# A nanobody against an antibiotic biosynthesis monooxygenase

The target is a protein from an Actinomycetes bacterium, annotated as an antibiotic biosynthesis monooxygenase.

Target sequence: MSPPMIIIAGTISFDPAKREALETGFAAMQAETLQEAGCGSYEIYNSRTEAGTVLIFEKWESEEALAAHMVSPHMAAFGGVMGAIGITGIDINKYSGATEGPLR

The binder is a 120-residue nanobody, numbered sequentially along its chain rather than by an antibody scheme.

Starting binder: QVQLQESGGGLVQAGGSLRLSCAASGRSIDDFLVAWFRQTPGKEREFVAAIYPGDNKQLYADSVKGRLTISRGNAKNTVSLQMNVLKPDDTAVYYCAARLELPLGFDVYWGQGTQVTVSS

Folding the sequences together gives this model.
């Protein structure tokens, strides 16, 4: 019934001294992104072991929703934040065709 | 620096056709994910269509599927949006936007927009 969910997941690395700037910029990005049609989840999580690494986790209902997100004005604004921070690594992947359901 | 400029808007009667063009300068538009959005006064910008670099995979909003076609243009360094069977609801300012795919960059470029008006 439901179309397959698209998951975007991976890590963004940065200078740990810049954490507050990243979190402030991300909060603004998240607020806009959660209002986009087709966005199910959009969040970052701190690594317990690498101070300058976050995991980003996103759920999208369609390729169209994801494409719109990638060129959105708030993506452009967040790109400016990431550029100012000086992101040192990105390892983000797309997982297509997942069926979402309870663990059991 | 990359700059985008839309053209091809205008006034057309319902059922008619228009072809919009997004021209890039500064870099080949073939390297970009390119998308079209539209906006009517008092509403948020709405995704219309996108085309990916490389394999040219095309995506469309459900509201325009079957009527609009995005393609890389015949003119040098353009992406086109062919709009057929236009409806009054298609009246909007149409914008193109482009970005490189990660990890190549984070910048998103937007054009100034072109007005499409569909009269009943």
């Amino acid at each position: 019934m439901s179309p397959p969910m698209i998951i975007i997941a991976g890590t963004i690395s940065f200078d740990p001294a810049k954490r507050e700037a990243l979190e402030t910029g991300f909060a603004a990005m998240q607020a806009e992104t959660l209002q986009e049609a087709g966005c199910g989840s959009y969040e970052i999580y701190n690594s317990r072991t690498e101070a300058g690494t976050v995991l980003i986790f996103e759920k999208w209902e369609s390729e169209e929703a994801l494409a719109a997100h990638m060129v959105s004005p708030h993506m452009a604004a967040f790109g400016g934040v990431m550029g100012a921070i000086g992101i040192t690594g990105i390892d983000i992947n797309k997982y297509s065709g997942a069926t979402e359901g309870p663990l059991r | 620096q990359v700059q985008l400029q839309e053209s091809g808007g205008g006034l057309v009667q319902a059922g008619g056709s228009l072809r919009l063009s997004c021209a890039a300068s500064g870099r080949s538009i073939d390297d970009f994910l390119v998308a079209w959005f539209r906006q009517t006064p008092g509403k948020e910008r709405e995704f219309v269509a996108a085309i990916y670099p490389g394999d040219n995979k095309q995506l469309y909003a459900d509201s325009v599927k079957g009527r609009l076609t995005i393609s890389r243009g015949n003119a040098k360094n353009t992406v086109s949006l062919q709009m057929n069977v236009l409806k009054p609801d298609d009246t909007a300012v149409y914008y193109c936007a482009a970005r490189l795919e990660l990890p190549l960059g984070f910048d998103v470029y937007w054009g100034q927009g072109t007005q499409v008006t569909v009269s009943s």

The site is largely helical. It runs from the target's acidic E63 and E64, through a mostly nonpolar stretch from A67 to M82, to a strand carrying T88, G89 and I90. All structures and binding effects described here are computed, not measured.

Each mutant carries two mutations in the binder and is compared with the baseline, the best design so far. Its mutations are carried forward only if it becomes the new baseline.

## The acidic patch and the helical face

K to N at position 57 and L to F at position 59, when placed in the starting design, shift predicted binding unfavorably. Both lie in CDR2. K57 forms a salt bridge with the target's E63, whereas neutral N57 finds no lasting partner. F59 rests against the target's E63 and E64, as L59 does. The missing charge pair is the likelier cause, though the mutations are not tested separately.

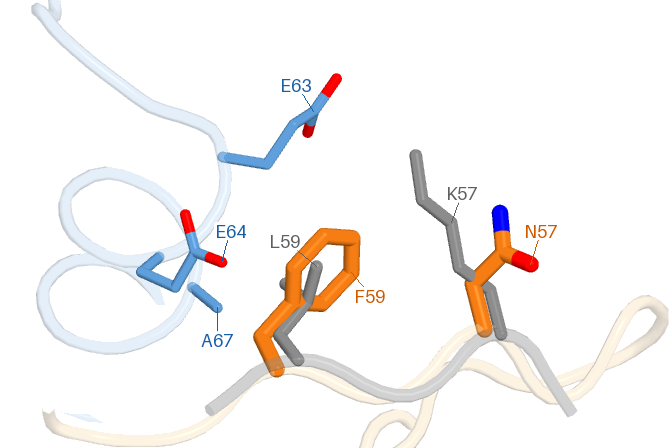
K to N at position 57 and L to F at position 59 near target E63, E64 and A67, with old side chains gray, new ones orange and target residues blue. Each close-up shows one of several predicted models, with close polar atoms joined by dashes; the description keeps to bonds found in a majority of the models.

For L to K at position 59 with R to F at position 99, the computed verdict is strongly detrimental. No reliable pose emerges. In the baseline, R99 of CDR3 lies against the target's M70 and V71 and hydrogen-bonds to the M70 backbone. A phenyl ring cannot donate that bond, and K59 may be a poor packing substitute for leucine despite the acids nearby.

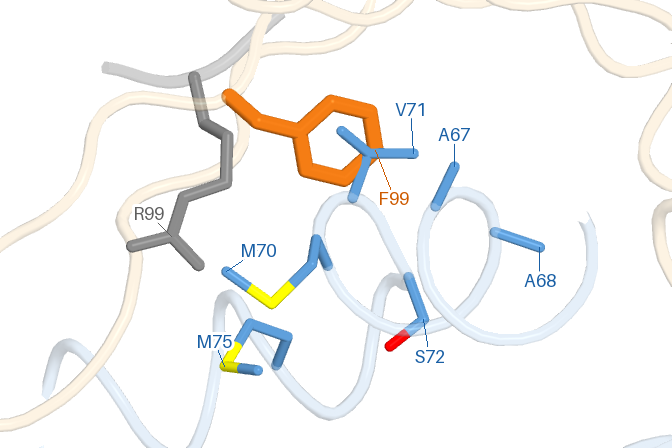
R to F at position 99, laid onto the baseline's pose, near target M70, V71 and M75.

With L to V at position 33 and V to L at position 108, the modelled interaction loses much of its strength. L33 in CDR1 and V108 in CDR3 both touch the target's V71, and V108 also meets A76. The mutant has no convincing placement. Since both changes preserve nonpolar character, side-chain shape probably matters at one or both positions.

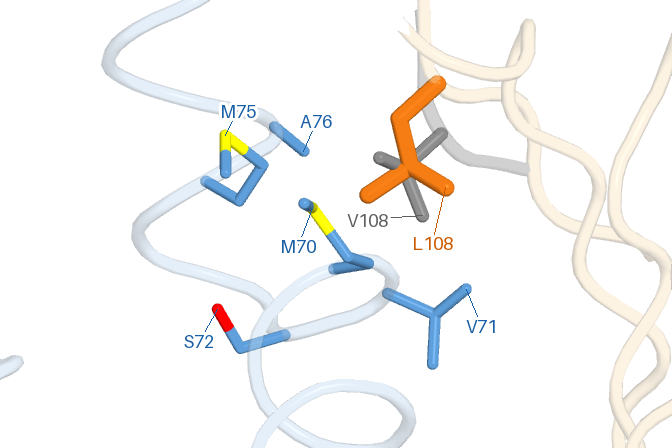
V to L at position 108 near target V71, M75 and A76.

Bearing Y to L at position 52 and R to Q at position 99, the binder is predicted to bind much more strongly. This mutant becomes the baseline. In CDR2, Y52 only grazes the target's A67, and L52 only grazes E63 and K94. Q99 keeps the hydrogen bond to the target's M70 backbone but leaves V71.

Other contacts shift too. The binder's L33 trades target V71 for A67, its F106 trades I90 for M75, its L104 gains G89, and its W110 loses P73. The gain may come from this resettling, and neither mutation can be credited alone.

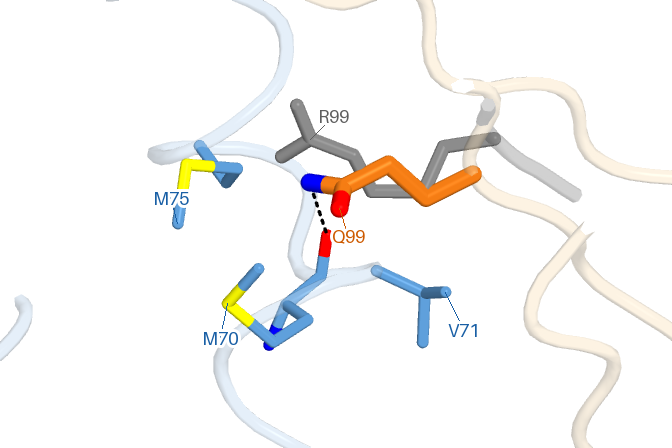
R to Q at position 99 beside target M70, V71 and M75.

## CDR3 and its neighbors on the nonpolar surface

Placed in this baseline, L to Y at position 33 and F to S at position 106 shift predicted binding sharply for the worse. L33 lies against the target's A67 and M70, while F106 in CDR3 covers M75, F78, G79 and M82. The model cannot settle on a complex. Small, polar serine would leave that greasy patch uncovered, and tyrosine adds bulk beside the helix.

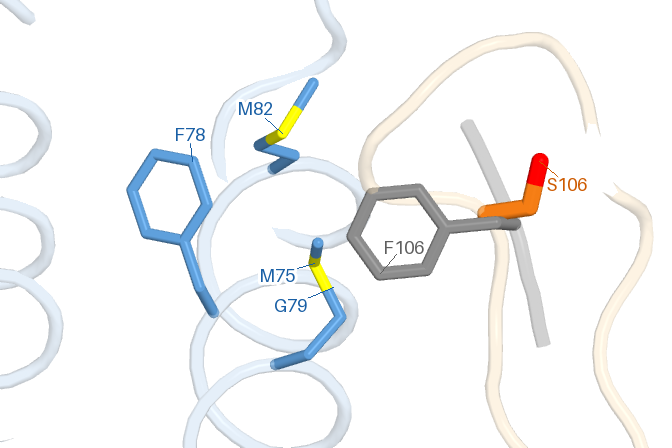
F to S at position 106 near target M75, F78, G79 and M82.

The computed verdict on L to R at position 104 with V to L at position 108 is strongly detrimental. L104 in CDR3 rests on the target's G89, and V108 on V71 and A76. No dependable pose remains. Both mutants carrying L108 share this result, which suggests crowding there, although the new charge at 104 may contribute.

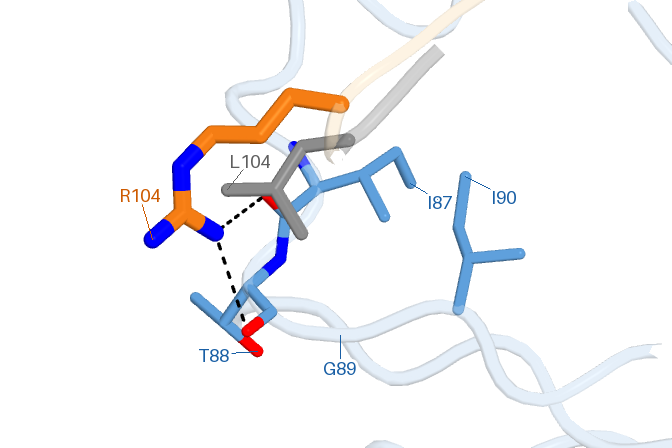
L to R at position 104 beside target I87, T88, G89 and I90.

The modelled interaction of the mutant with A to P at position 98 and F to V at position 106 is far weaker than the baseline's. A98 in CDR3 only brushes the target's V71, but proline could distort the loop's backbone. Valine is nonpolar, yet probably too short to span the target from M75 to M82. The binder's position becomes uncertain.

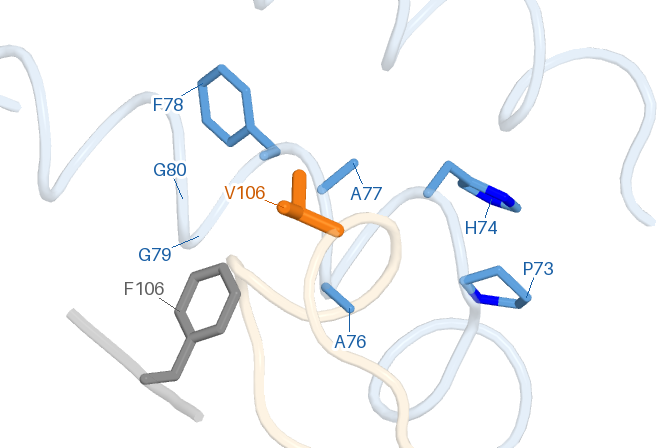
F to V at position 106, laid onto the baseline's pose, near target A76, F78 and G79.

With L to K at position 59 and G to Y at position 105, the binder is expected to bind much less strongly. L59 lies along the target's E63 and E64, and G105 in CDR3 just reaches M82 and I90. No credible complex is found. Glycine may allow a turn or close approach that tyrosine blocks, but K59 also appears in an earlier mutant without a pose.

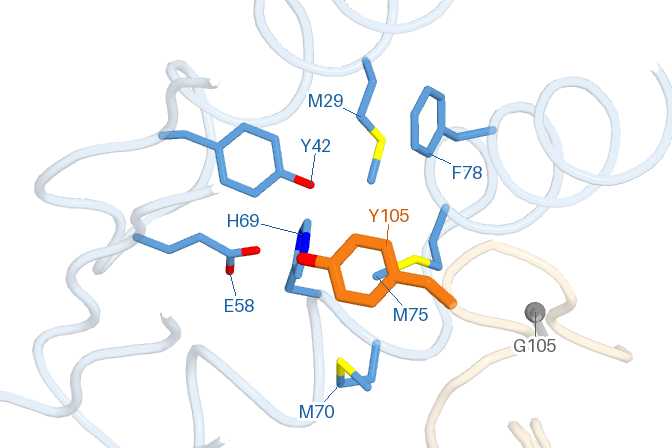
G to Y at position 105, laid onto the baseline's pose, near target H69, M70, M75 and F78.

A to L at position 97 and V to R at position 108, introduced together, shift predicted binding very unfavorably. A97 and V108, at opposite ends of CDR3, both press on the target's V71. The mutant has no trustworthy pose, plausibly because larger side chains crowd this valine and arginine brings charge to a nonpolar surface.

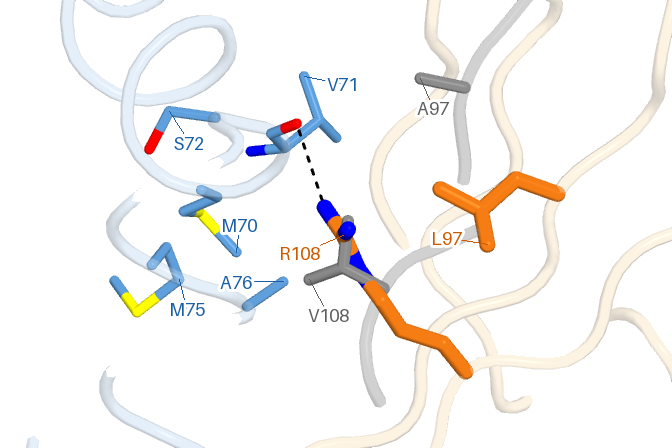
A to L at position 97 and V to R at position 108 around target V71, M75 and A76.

## Around the target's A67 and M70

For L to F at position 33 with L to R at position 59, the prediction is strongly detrimental. The baseline's leucines cover the target's A67 and M70, and its E63 and E64, respectively. The mutant cannot be placed with confidence. As with lysine, a positive charge at 59 brings no evident reward, though the ring at 33 may be responsible.

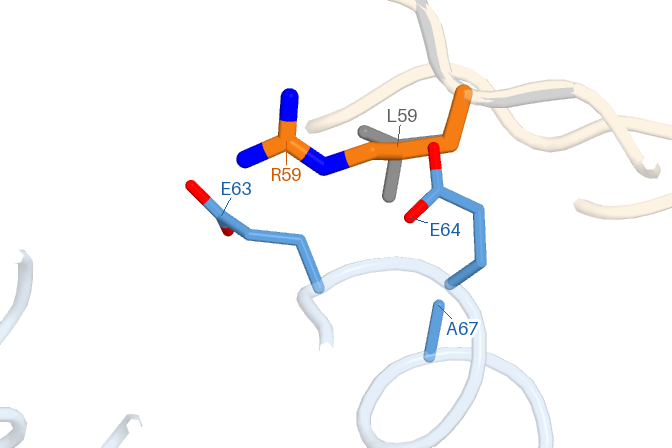
L to R at position 59, laid onto the baseline's pose, near target E63, E64 and A67.

With N to G at position 56 and Q to H at position 99, the modelled interaction gains strength. This mutant becomes the baseline. Neither residue at 56, in CDR2, holds a contact with the target. H99 preserves the hydrogen bond and packing at the target's M70 and also reaches M75. A ring that both donates a bond and lies against methionines plausibly helps, though G56 could act through loop shape.

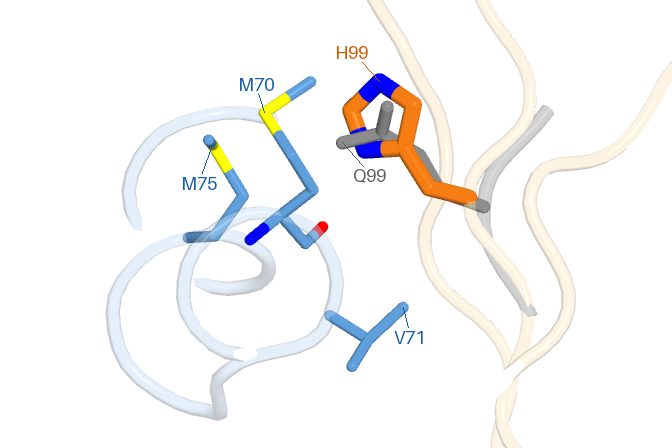
Q to H at position 99 beside target M70, V71 and M75.

Bearing L to Y at position 33 and E to M at position 101, the binder is predicted to bind less strongly. Y33 keeps leucine's contacts with the target's A67 and M70 and adds a hydrogen bond to the A67 backbone. In CDR3, E101 skims the target's M70, while M101 has no stable contact. These contacts do not explain the decline, and an added hydrogen bond is no guarantee of improvement.

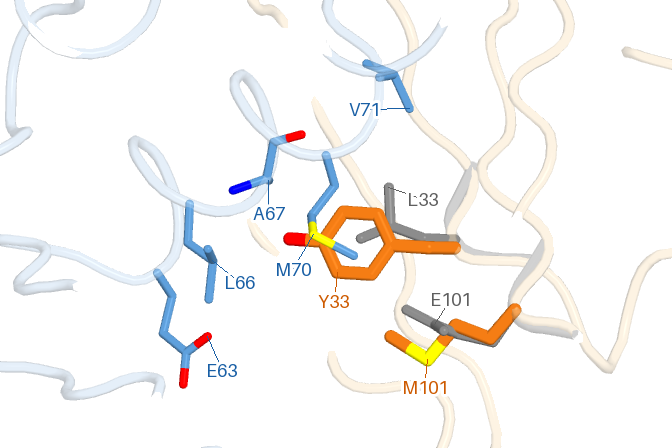
L to Y at position 33 and E to M at position 101 near target A67, M70 and V71.

## The methionine patch and the adjoining strand

When placed in the baseline, L to V at position 59 and F to R at position 106 shift predicted binding steeply downward. No clear pose results. Valine shortens the side chain facing the target's E63 and E64, and arginine offers a charge to M75, F78, G79 and M82, none of which can pair with it.

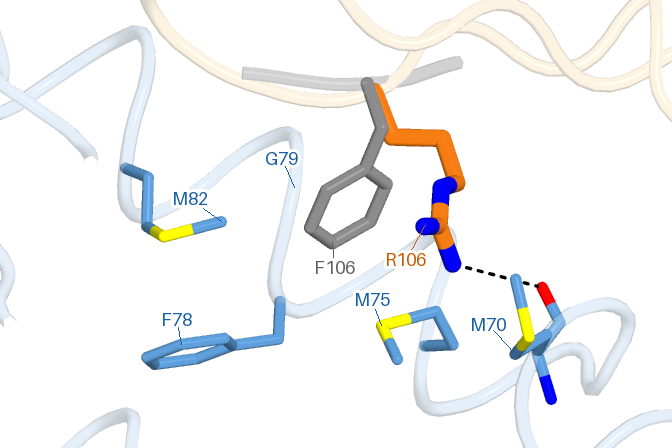
F to R at position 106 among target M75, F78, G79 and M82.

The computed verdict on F to M at position 106 with V to A at position 108 is strongly detrimental. In the baseline, F106 and V108 share the target's M75, with V108 also touching V71 and A76. The mutant lacks a well-defined pose. Flexible methionine and small alanine probably fill this surface less well, so hydrophobicity alone seems insufficient.

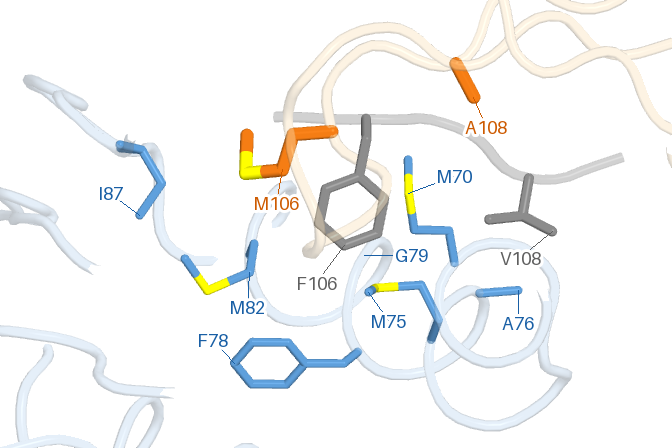
F to M at position 106 and V to A at position 108 near target M75, A76, F78 and M82.

With H to R at position 99 and L to N at position 104, the modelled interaction keeps about the same strength, and the baseline stands. R99 retains the bond to the target's M70 backbone but gives up M75. N104 touches the target's I87 and T88, where L104 touches T88 and G89. The binder's W110 gains target P73, while its L33 loses A67 and M70 and its V108 loses M75. Arginine is tolerated here, so its earlier removal need not explain that large gain.

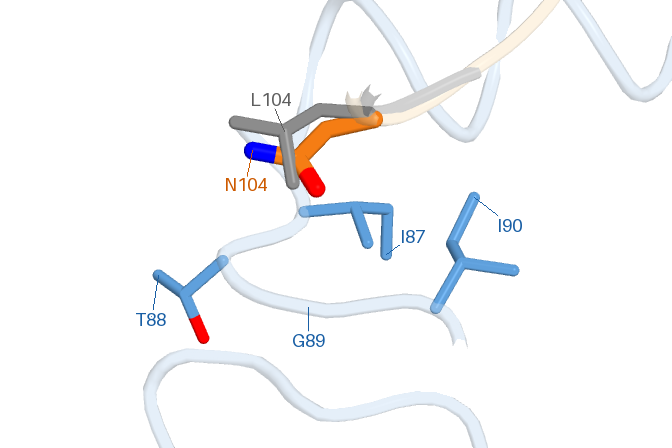
L to N at position 104 beside target I87, T88, G89 and I90.

Carrying A to F at position 35 and F to I at position 106, the binder is expected to bind much less strongly. No secure pose is found. A35 in CDR1 sits at the edge of the target's V71, where a ring may not fit, and isoleucine lacks the flat face that F106 spreads from target M75 to M82.

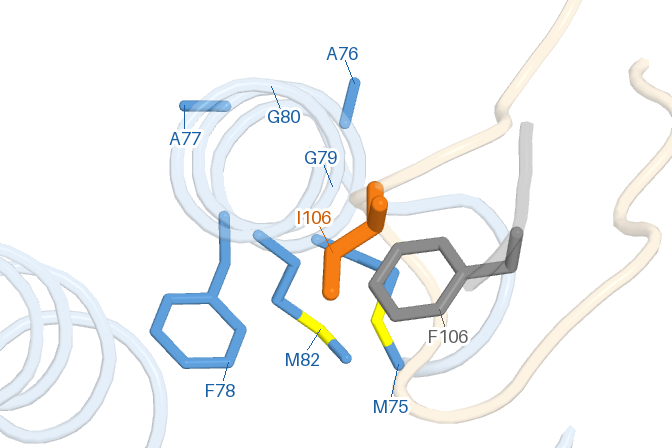
F to I at position 106, laid onto the baseline's pose, near target M75, F78, G79 and M82.

## The interface as a whole

The best design differs from the start by Y to L at position 52, N to G at position 56 and R to H at position 99. Its predicted binding is far better, and its interface is modelled with confidence.

Final binder: QVQLQESGGGLVQAGGSLRLSCAASGRSIDDFLVAWFRQTPGKEREFVAAILPGDGKQLYADSVKGRLTISRGNAKNTVSLQMNVLKPDDTAVYYCAAHLELPLGFDVYWGQGTQVTVSS

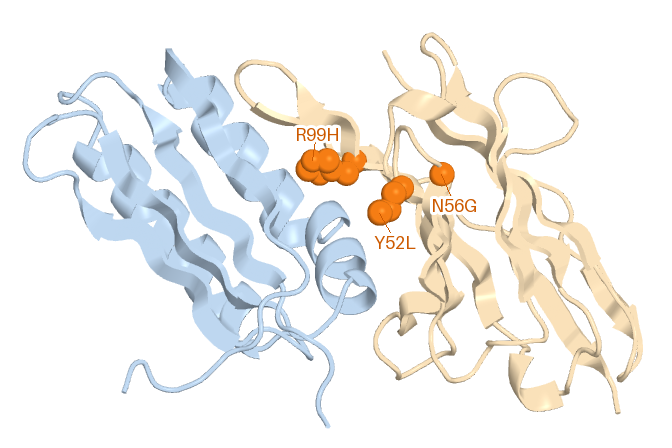
The final complex, with the target pale blue, the binder pale orange and side chains that differ from the start as orange spheres.

The predictions favor a close nonpolar fit around the target's V71, supplied by the binder's small A97, compact V108 and framework F37 and W110, the last also bonding to the V71 backbone. They favor F106 over the target's M75, F78, G79 and M82, and a hydrogen-bond donor at 99 for the M70 backbone, with histidine also reaching M75. The binder's L33 suits target A67 and M70. At the acidic end, the binder's K57 pairs with E63, while its L59 and F47 pack against E64. Binder position 104, beside the strand, appears to accept leucine or asparagine.

The predictions disfavor mutants that replace F106, resize V108 or L33, remove the charge at 57, put a positive charge at 59, or add bulk at 35, 97 or 105. Because mutations come in pairs, these cautions are inferences, best supported at 106 and 108, where several different replacements all accompany large predicted losses.